# Side chains at the interface: a minibinder for an ACT domain-containing protein

The target is an ACT domain-containing protein, possibly just one domain of it: MKITQISIFIENQSGRLWEVCNILGENGINIRALSLADTSDFGILRLIVNDPEKAYNILKENEFTVGKTDVIAVEVPDKPGGLAQILKILRDNNINVEYMYAFVERSGEEAIMIFRFDETEKAIEALNNNGIKTLKGEEIYKL

The starting design is a 94-residue minibinder: GEYKGVKQASAIIIDPDGKESDEGILVHPKLDGDNVLVYVFDDDVKVDIFTVPVGETGTFEFQDYIVDIDVEDDENSVAVVSVIATHKEALANR

The site lies mostly on the target's β-strands. Target F9, F42 and I44 offer a hydrophobic surface, with polar and charged groups supplied by E11, T65, R46, E98, Y99 and R116. The binder meets it with three strands, carrying L26 and H28, Y39 and F41, and V45 and V47, plus a loop holding D43 and D44.

All structures and binding outcomes here are computed predictions, with nothing measured in the lab. Each round makes replacements in the best design so far, called the baseline, and is compared with it.

## Round 1: D43A and V47A

What happens when D43A and V47A shorten two binder side chains? Predicted binding is about the same, so the baseline stays. A43 gives up the salt bridge to target R116 but touches target T69 and forms a backbone hydrogen bond with target R46, which may compensate. A47 still reaches target F42.

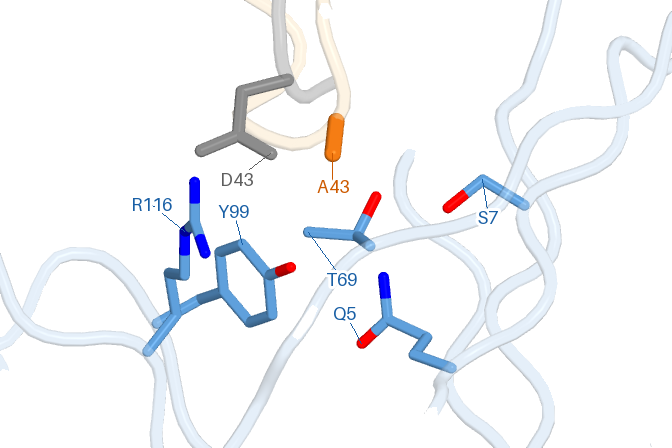
D43A near target T69 and R116, with the old side chain in gray, the new one in orange and target residues in blue. Only one of the repeated predictions is pictured each time, with dashes for its possible hydrogen bonds; a bond that most other predictions lack is treated as absent in the text.

## Round 2: K30H and V45Y

How do the strand replacements K30H and V45Y fare? The calculation disfavors them. Binder K30 only grazes target E11 and D41, while V45 rests against target E98 and Y99. Tyrosine may be too bulky there, but the variant has no reliable placement to check.

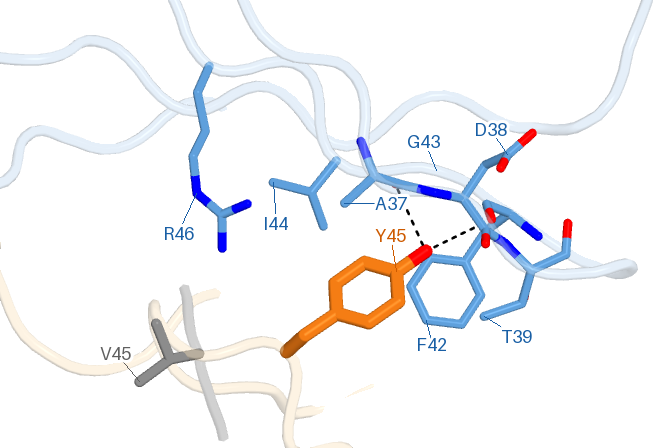
V45Y with target A37, T39, F42, I44 and R46.

## Round 3: H28F and D44L

What if H28F and D44L make two polar positions hydrophobic? This is predicted to impair binding severely. In the baseline, binder H28 hydrogen-bonds to target E11 and T65, and D44 to target Q5, S7 and Y99, with a salt bridge to target R46. Neither new side chain can make such bonds, a plausible cause, though the variant's position is uncertain.

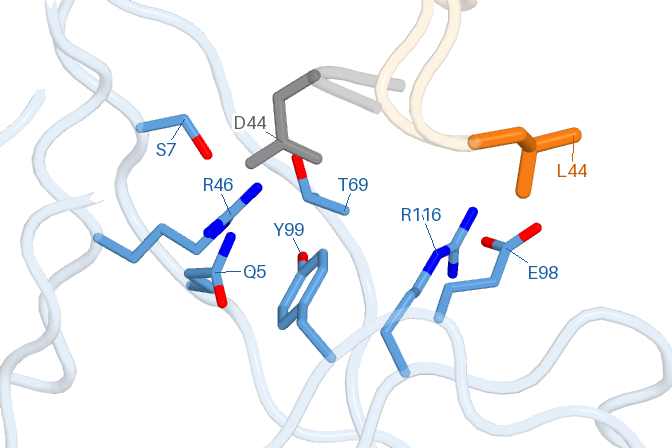
D44L laid onto the baseline pose, near target Q5, S7, R46 and Y99.

## Round 4: H28Y and Y39M

Does pairing H28Y with Y39M change things? Yes, the pair is disfavored by the calculation, and no dependable complex emerges. Binder H28 and Y39 both lean on target F9, and Y39 also meets target F42. Enlarging one ring and removing the other may spoil this aromatic cluster.

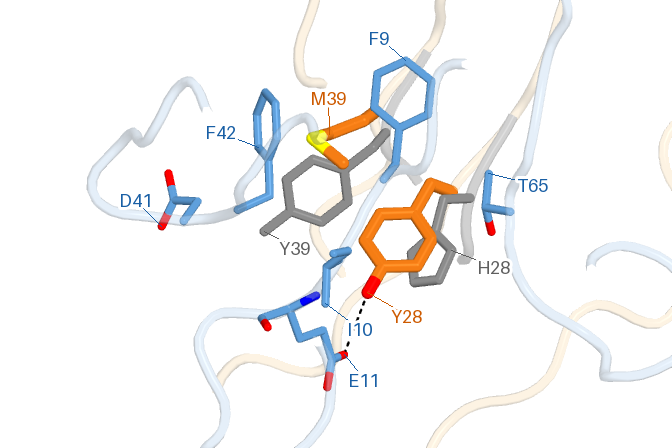
H28Y and Y39M around target F9, E11, F42 and T65.

## Round 5: L26V and Y39R

What comes of L26V with Y39R? They are predicted to impair binding. Valine has less reach than the leucine lying against target V66 and G67, and arginine puts a charge where binder Y39 meets target F9 and F42. Either could matter, as the docking is unresolved.

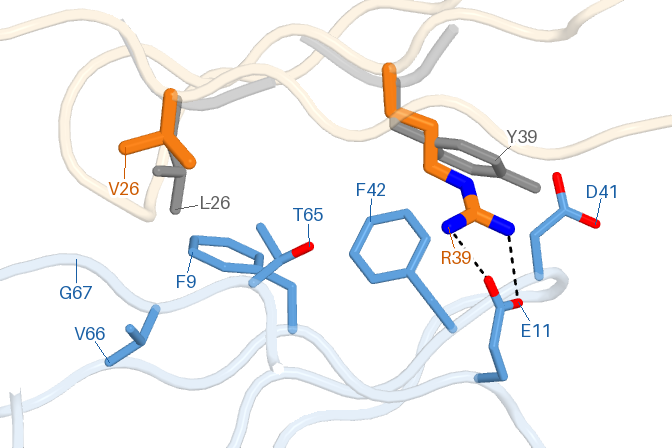
Y39R and L26V with target F9, F42, V66 and G67.

## Round 6: H28S and D44T

How about the small polar replacements H28S and D44T? The calculation disfavors them and cannot settle on a pose. Both can hydrogen-bond, but serine may be too short to span target E11 and T65, and threonine lacks the charge to pair with target R46.

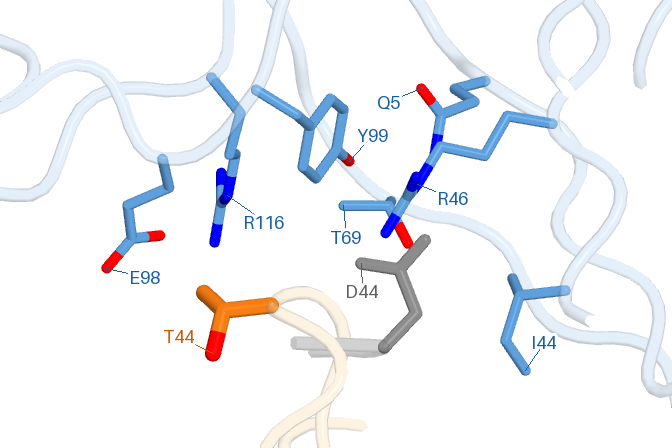
D44T laid onto the baseline pose, near target Q5, R46 and Y99.

## Round 7: H28L and Y39N

Where do H28L and Y39N leave the design? It is strongly disfavored, with no trustworthy geometry. The binder loses two rings that touch target F9, along with histidine's capacity to bond to target E11 and T65. The swap probably mismatches polarity at both positions.

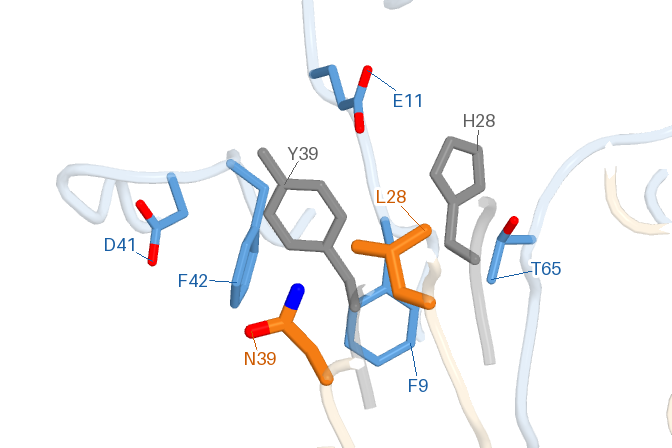
H28L and Y39N beside target F9, E11, F42 and T65.

## Round 8: D43E and D44W

What do D43E and D44W do in the binder's loop? Together they are predicted to impair binding. E43 keeps the salt bridge to target R116. W44 spreads over a patch including target S7, F9, I44 and V66, but forfeits aspartate's side-chain hydrogen bonds and its salt bridge to target R46. The added packing apparently does not repay those losses.

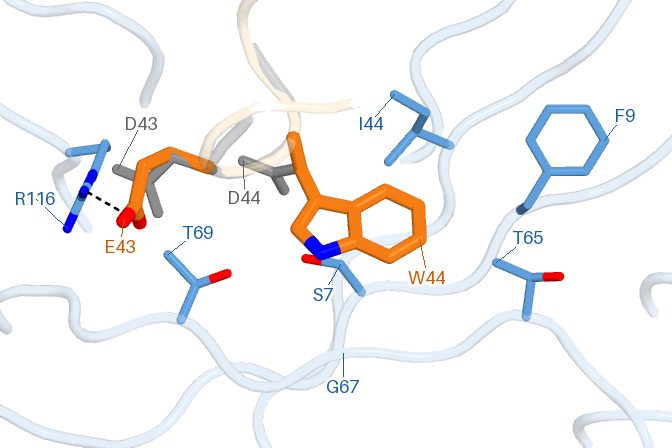
D44W and D43E with target S7, F9, I44 and R116.

## Round 9: D44T and V45I

How does D44T behave alongside V45I? The calculation finds little difference, and the starting design remains the baseline. T44 trades aspartate's polar network for packing against target E98 and Y99, while I45 lies against target A37, T39 and I44. That network thus seems dispensable when other contacts take its place.

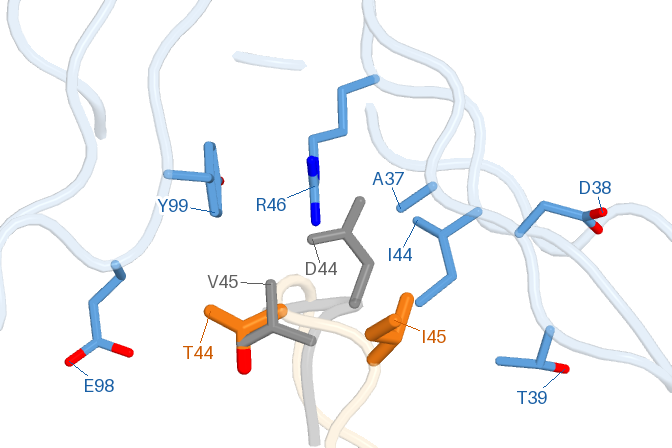
D44T and V45I near target A37, I44, E98 and Y99, with the old binder laid onto the new pose.

## Round 10: Y39M and V45N

What is the effect of Y39M plus V45N? The pair is predicted to impair binding, and its placement is unclear. Methionine lacks the flat ring that meets target F9 and F42, and asparagine makes a hydrophobic binder position polar. Their separate effects cannot be told apart.

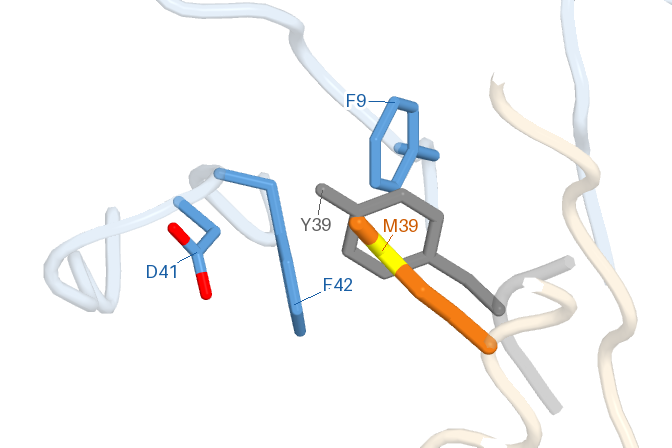
Y39M beside target F9, D41 and F42.

## Round 11: D44N and V47Y

What follows from D44N and V47Y? The calculation favors them, and both enter the baseline. Where V47 touches only target F42, Y47 reaches target T39 too and hydrogen-bonds to target D41. A ring tipped with a hydroxyl seems well suited to this partly polar edge.

The pose also shifts. N44 only brushes target R46, E98 and Y99, and binder V45 leaves the latter two. Binder D43 exchanges its salt bridge to target R116 for a backbone hydrogen bond to target R46 and contact with target T69. The tyrosine is a tempting explanation, but neither replacement is tested alone.

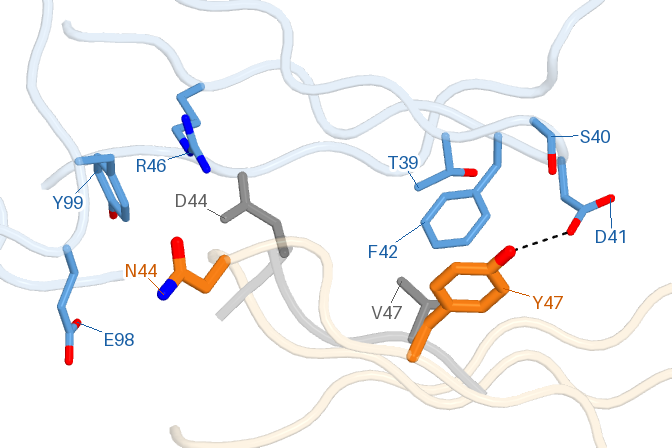
D44N and V47Y near target T39, D41, F42 and R46, with the old binder laid onto the new pose.

## Round 12: L26A and H28Y

How does this baseline respond to L26A and H28Y? They are predicted to impair binding greatly, leaving no credible pose. Alanine removes most of the side chain touching target V66 and G67, while tyrosine may crowd histidine's spot by target F9 and T65.

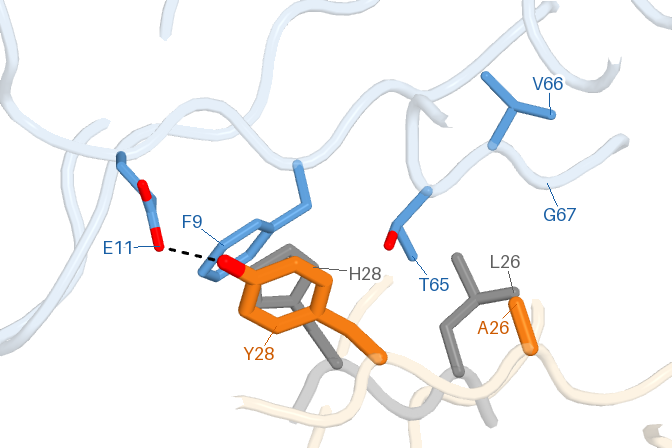
H28Y and L26A with target F9, T65, V66 and G67.

## Round 13: E23Y and I49S

What about E23Y and I49S? The calculation strongly disfavors them and gives no firm placement. Binder E23 sits near the like-charged target D70, so removing its charge might look helpful, and I49 touches only target D41. These contacts do not explain so large a drop.

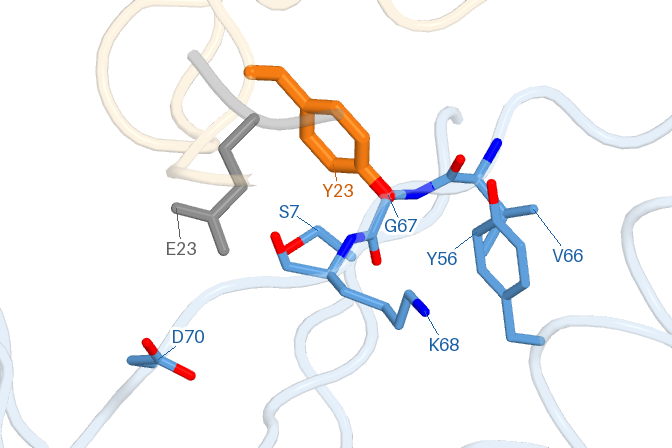
E23Y laid onto the baseline pose, near target Y56, K68 and D70.

## Round 14: H28Q and N44R

What do H28Q and N44R bring? They are predicted to impair binding sharply. Q28 retains contact with target F9 and the hydrogen bond to target T65. R44 forms a salt bridge with target E98 but approaches the positive target R116. Meanwhile, binder L26 loses target V66 and G67, and binder F41 loses target F9, so looser strand packing may contribute.

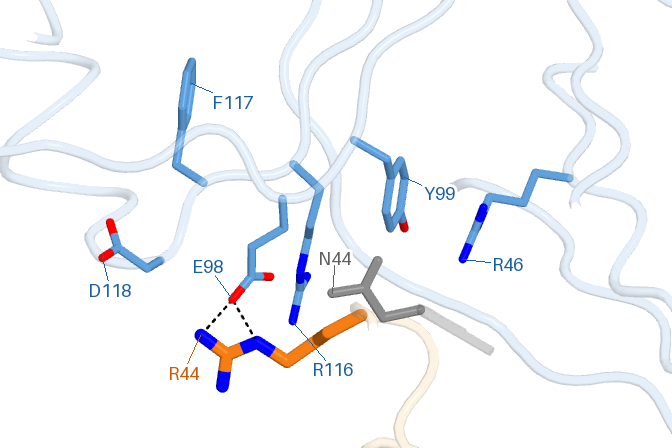
N44R among target R46, E98, Y99 and R116.

## Round 15: D43M and V45Y

How do the larger side chains of D43M and V45Y fare? They are disfavored by the calculation. M43 still touches target T69 but lacks D43's hydrogen bonds to target Y99 and R46. Y45 adds target A37 to valine's current partners, target T39, F42 and I44. The lost bonds may outweigh the extra surface.

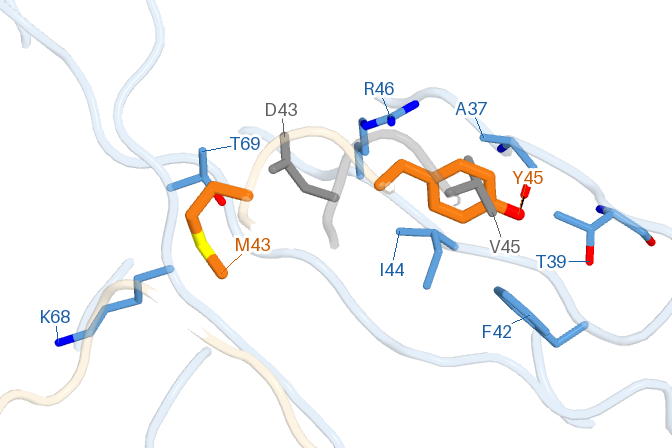
V45Y and D43M with target A37, F42, I44, R46 and T69.

## Round 16: F41V and D43F

What if F41V removes a ring and D43F adds one? This is predicted to improve binding, and both replacements carry forward. V41 lets go of target T65 but keeps target F9, F42 and I44, suggesting that a small hydrophobic residue suffices.

F43 gives up target Y99 and lies along target S7, G67, K68 and T69, preserving the backbone hydrogen bond to target R46. Binder D22 also gains contact with target Y56 and a backbone-to-backbone hydrogen bond with target K68. A closer fit along that strand may explain the gain.

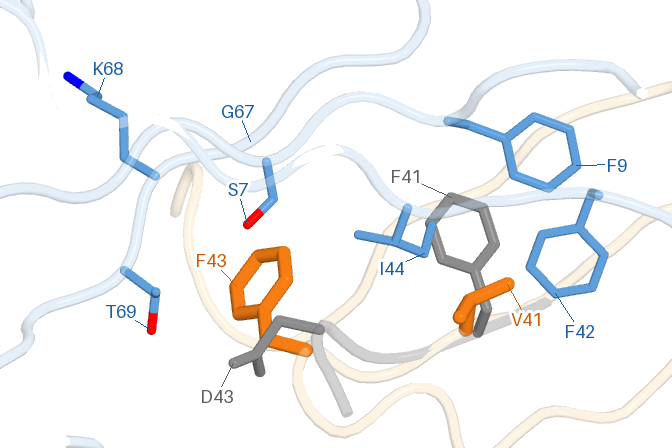
D43F and F41V with target S7, F9, F42, I44 and K68.

## Round 17: N44R and I49H

Do N44R and I49H move the prediction? Hardly at all, so the baseline holds. R44 touches target E98 without asparagine's hydrogen bond, and H49 finds no consistent partner where I49 only skims target D41. Binder D22 loses its new contacts, suggesting they are not essential. Arginine at binder position 44 is tolerated here, so it cannot simply be blamed for round 14.

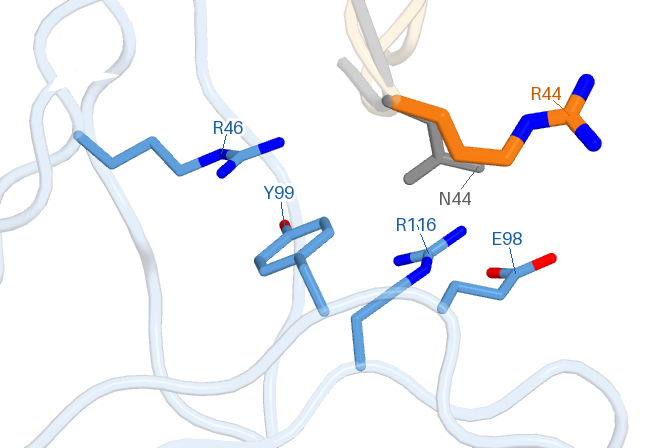
N44R beside target R46, E98, Y99 and R116.

## Round 18: F43I and V45Y

What results from F43I with V45Y? The calculation strongly disfavors the pair. I43 makes only glancing contact, losing the ring's packing along target G67 to T69 and the backbone bond to target R46. Y45 hydrogen-bonds to that arginine but leaves target F42, and binder D22 detaches. The binder's loop appears less well seated.

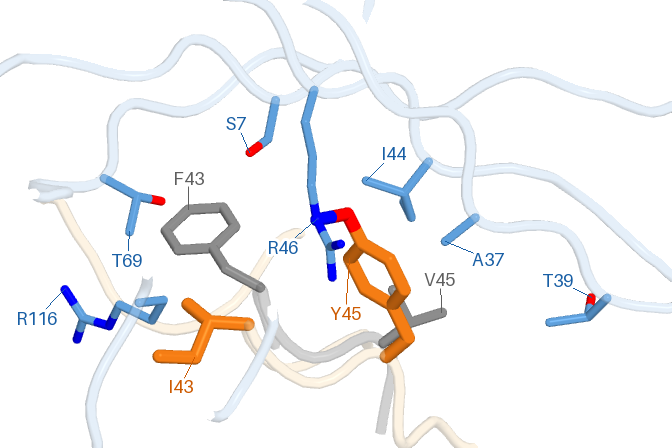
V45Y and F43I with target A37, I44, R46 and T69.

## Round 19: F43D and N44V

How does F43D combine with N44V? The pair is predicted to improve binding and joins the baseline. The restored D43 keeps the backbone bond to target R46, hydrogen-bonds to target T69 and Y99, and forms a salt bridge with target R116, despite the nearby negative charge of target E98. V44 trades asparagine's hydrogen bond for packing against both target E98 and Y99. The two may work together, one supplying polar bonds and the other a compact surface.

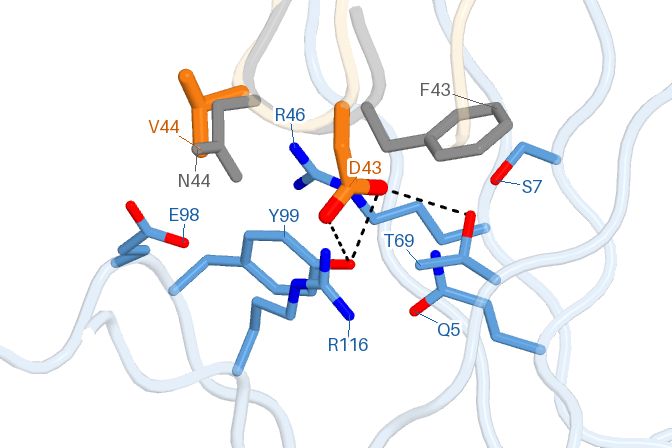
F43D and N44V among target R46, T69, E98, Y99 and R116.

## The resulting design

The best design overall comes from round 19: GEYKGVKQASAIIIDPDGKESDEGILVHPKLDGDNVLVYVVDDVVKYDIFTVPVGETGTFEFQDYIVDIDVEDDENSVAVVSVIATHKEALANR

It differs from the start by F41V, D44V and V47Y. The calculation favors it over the start by a wide margin and models its interface with confidence.

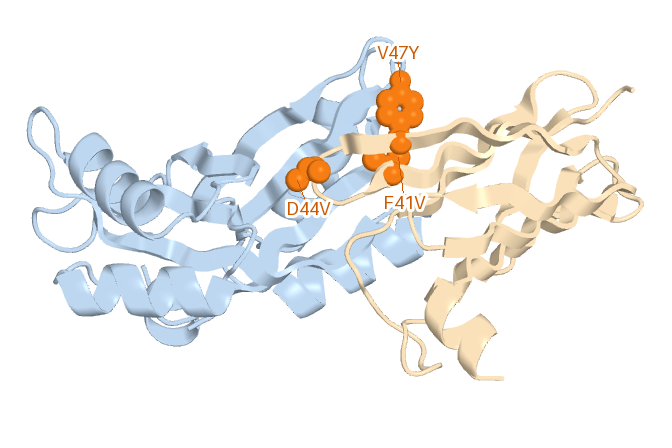
The whole final complex, with the target in pale blue, the binder in pale orange and side chains that differ from the start as orange spheres.

## What this target wants from a binder

The predictions favor hydrophobic cover for target F9, F42 and I44, provided by an aromatic Y39 and compact V41 and V45 on the binder. Around these, they favor binder L26 against target V66, H28 hydrogen-bonding to target E11 and T65, and Y47 over target T39 and F42. In the binder's loop, the preferred pairing is an acidic D43, facing target T69, Y99 and R116, with a small hydrophobic V44.

Since replacements come in pairs, the cautions are patterns rather than isolated effects. Every variant that replaces binder H28 or Y39, shortens L26 or puts tyrosine at position 45 is disfavored, as is E23Y with I49S. Binder position 44 is more forgiving, though the variants with leucine or tryptophan there are also predicted to impair binding.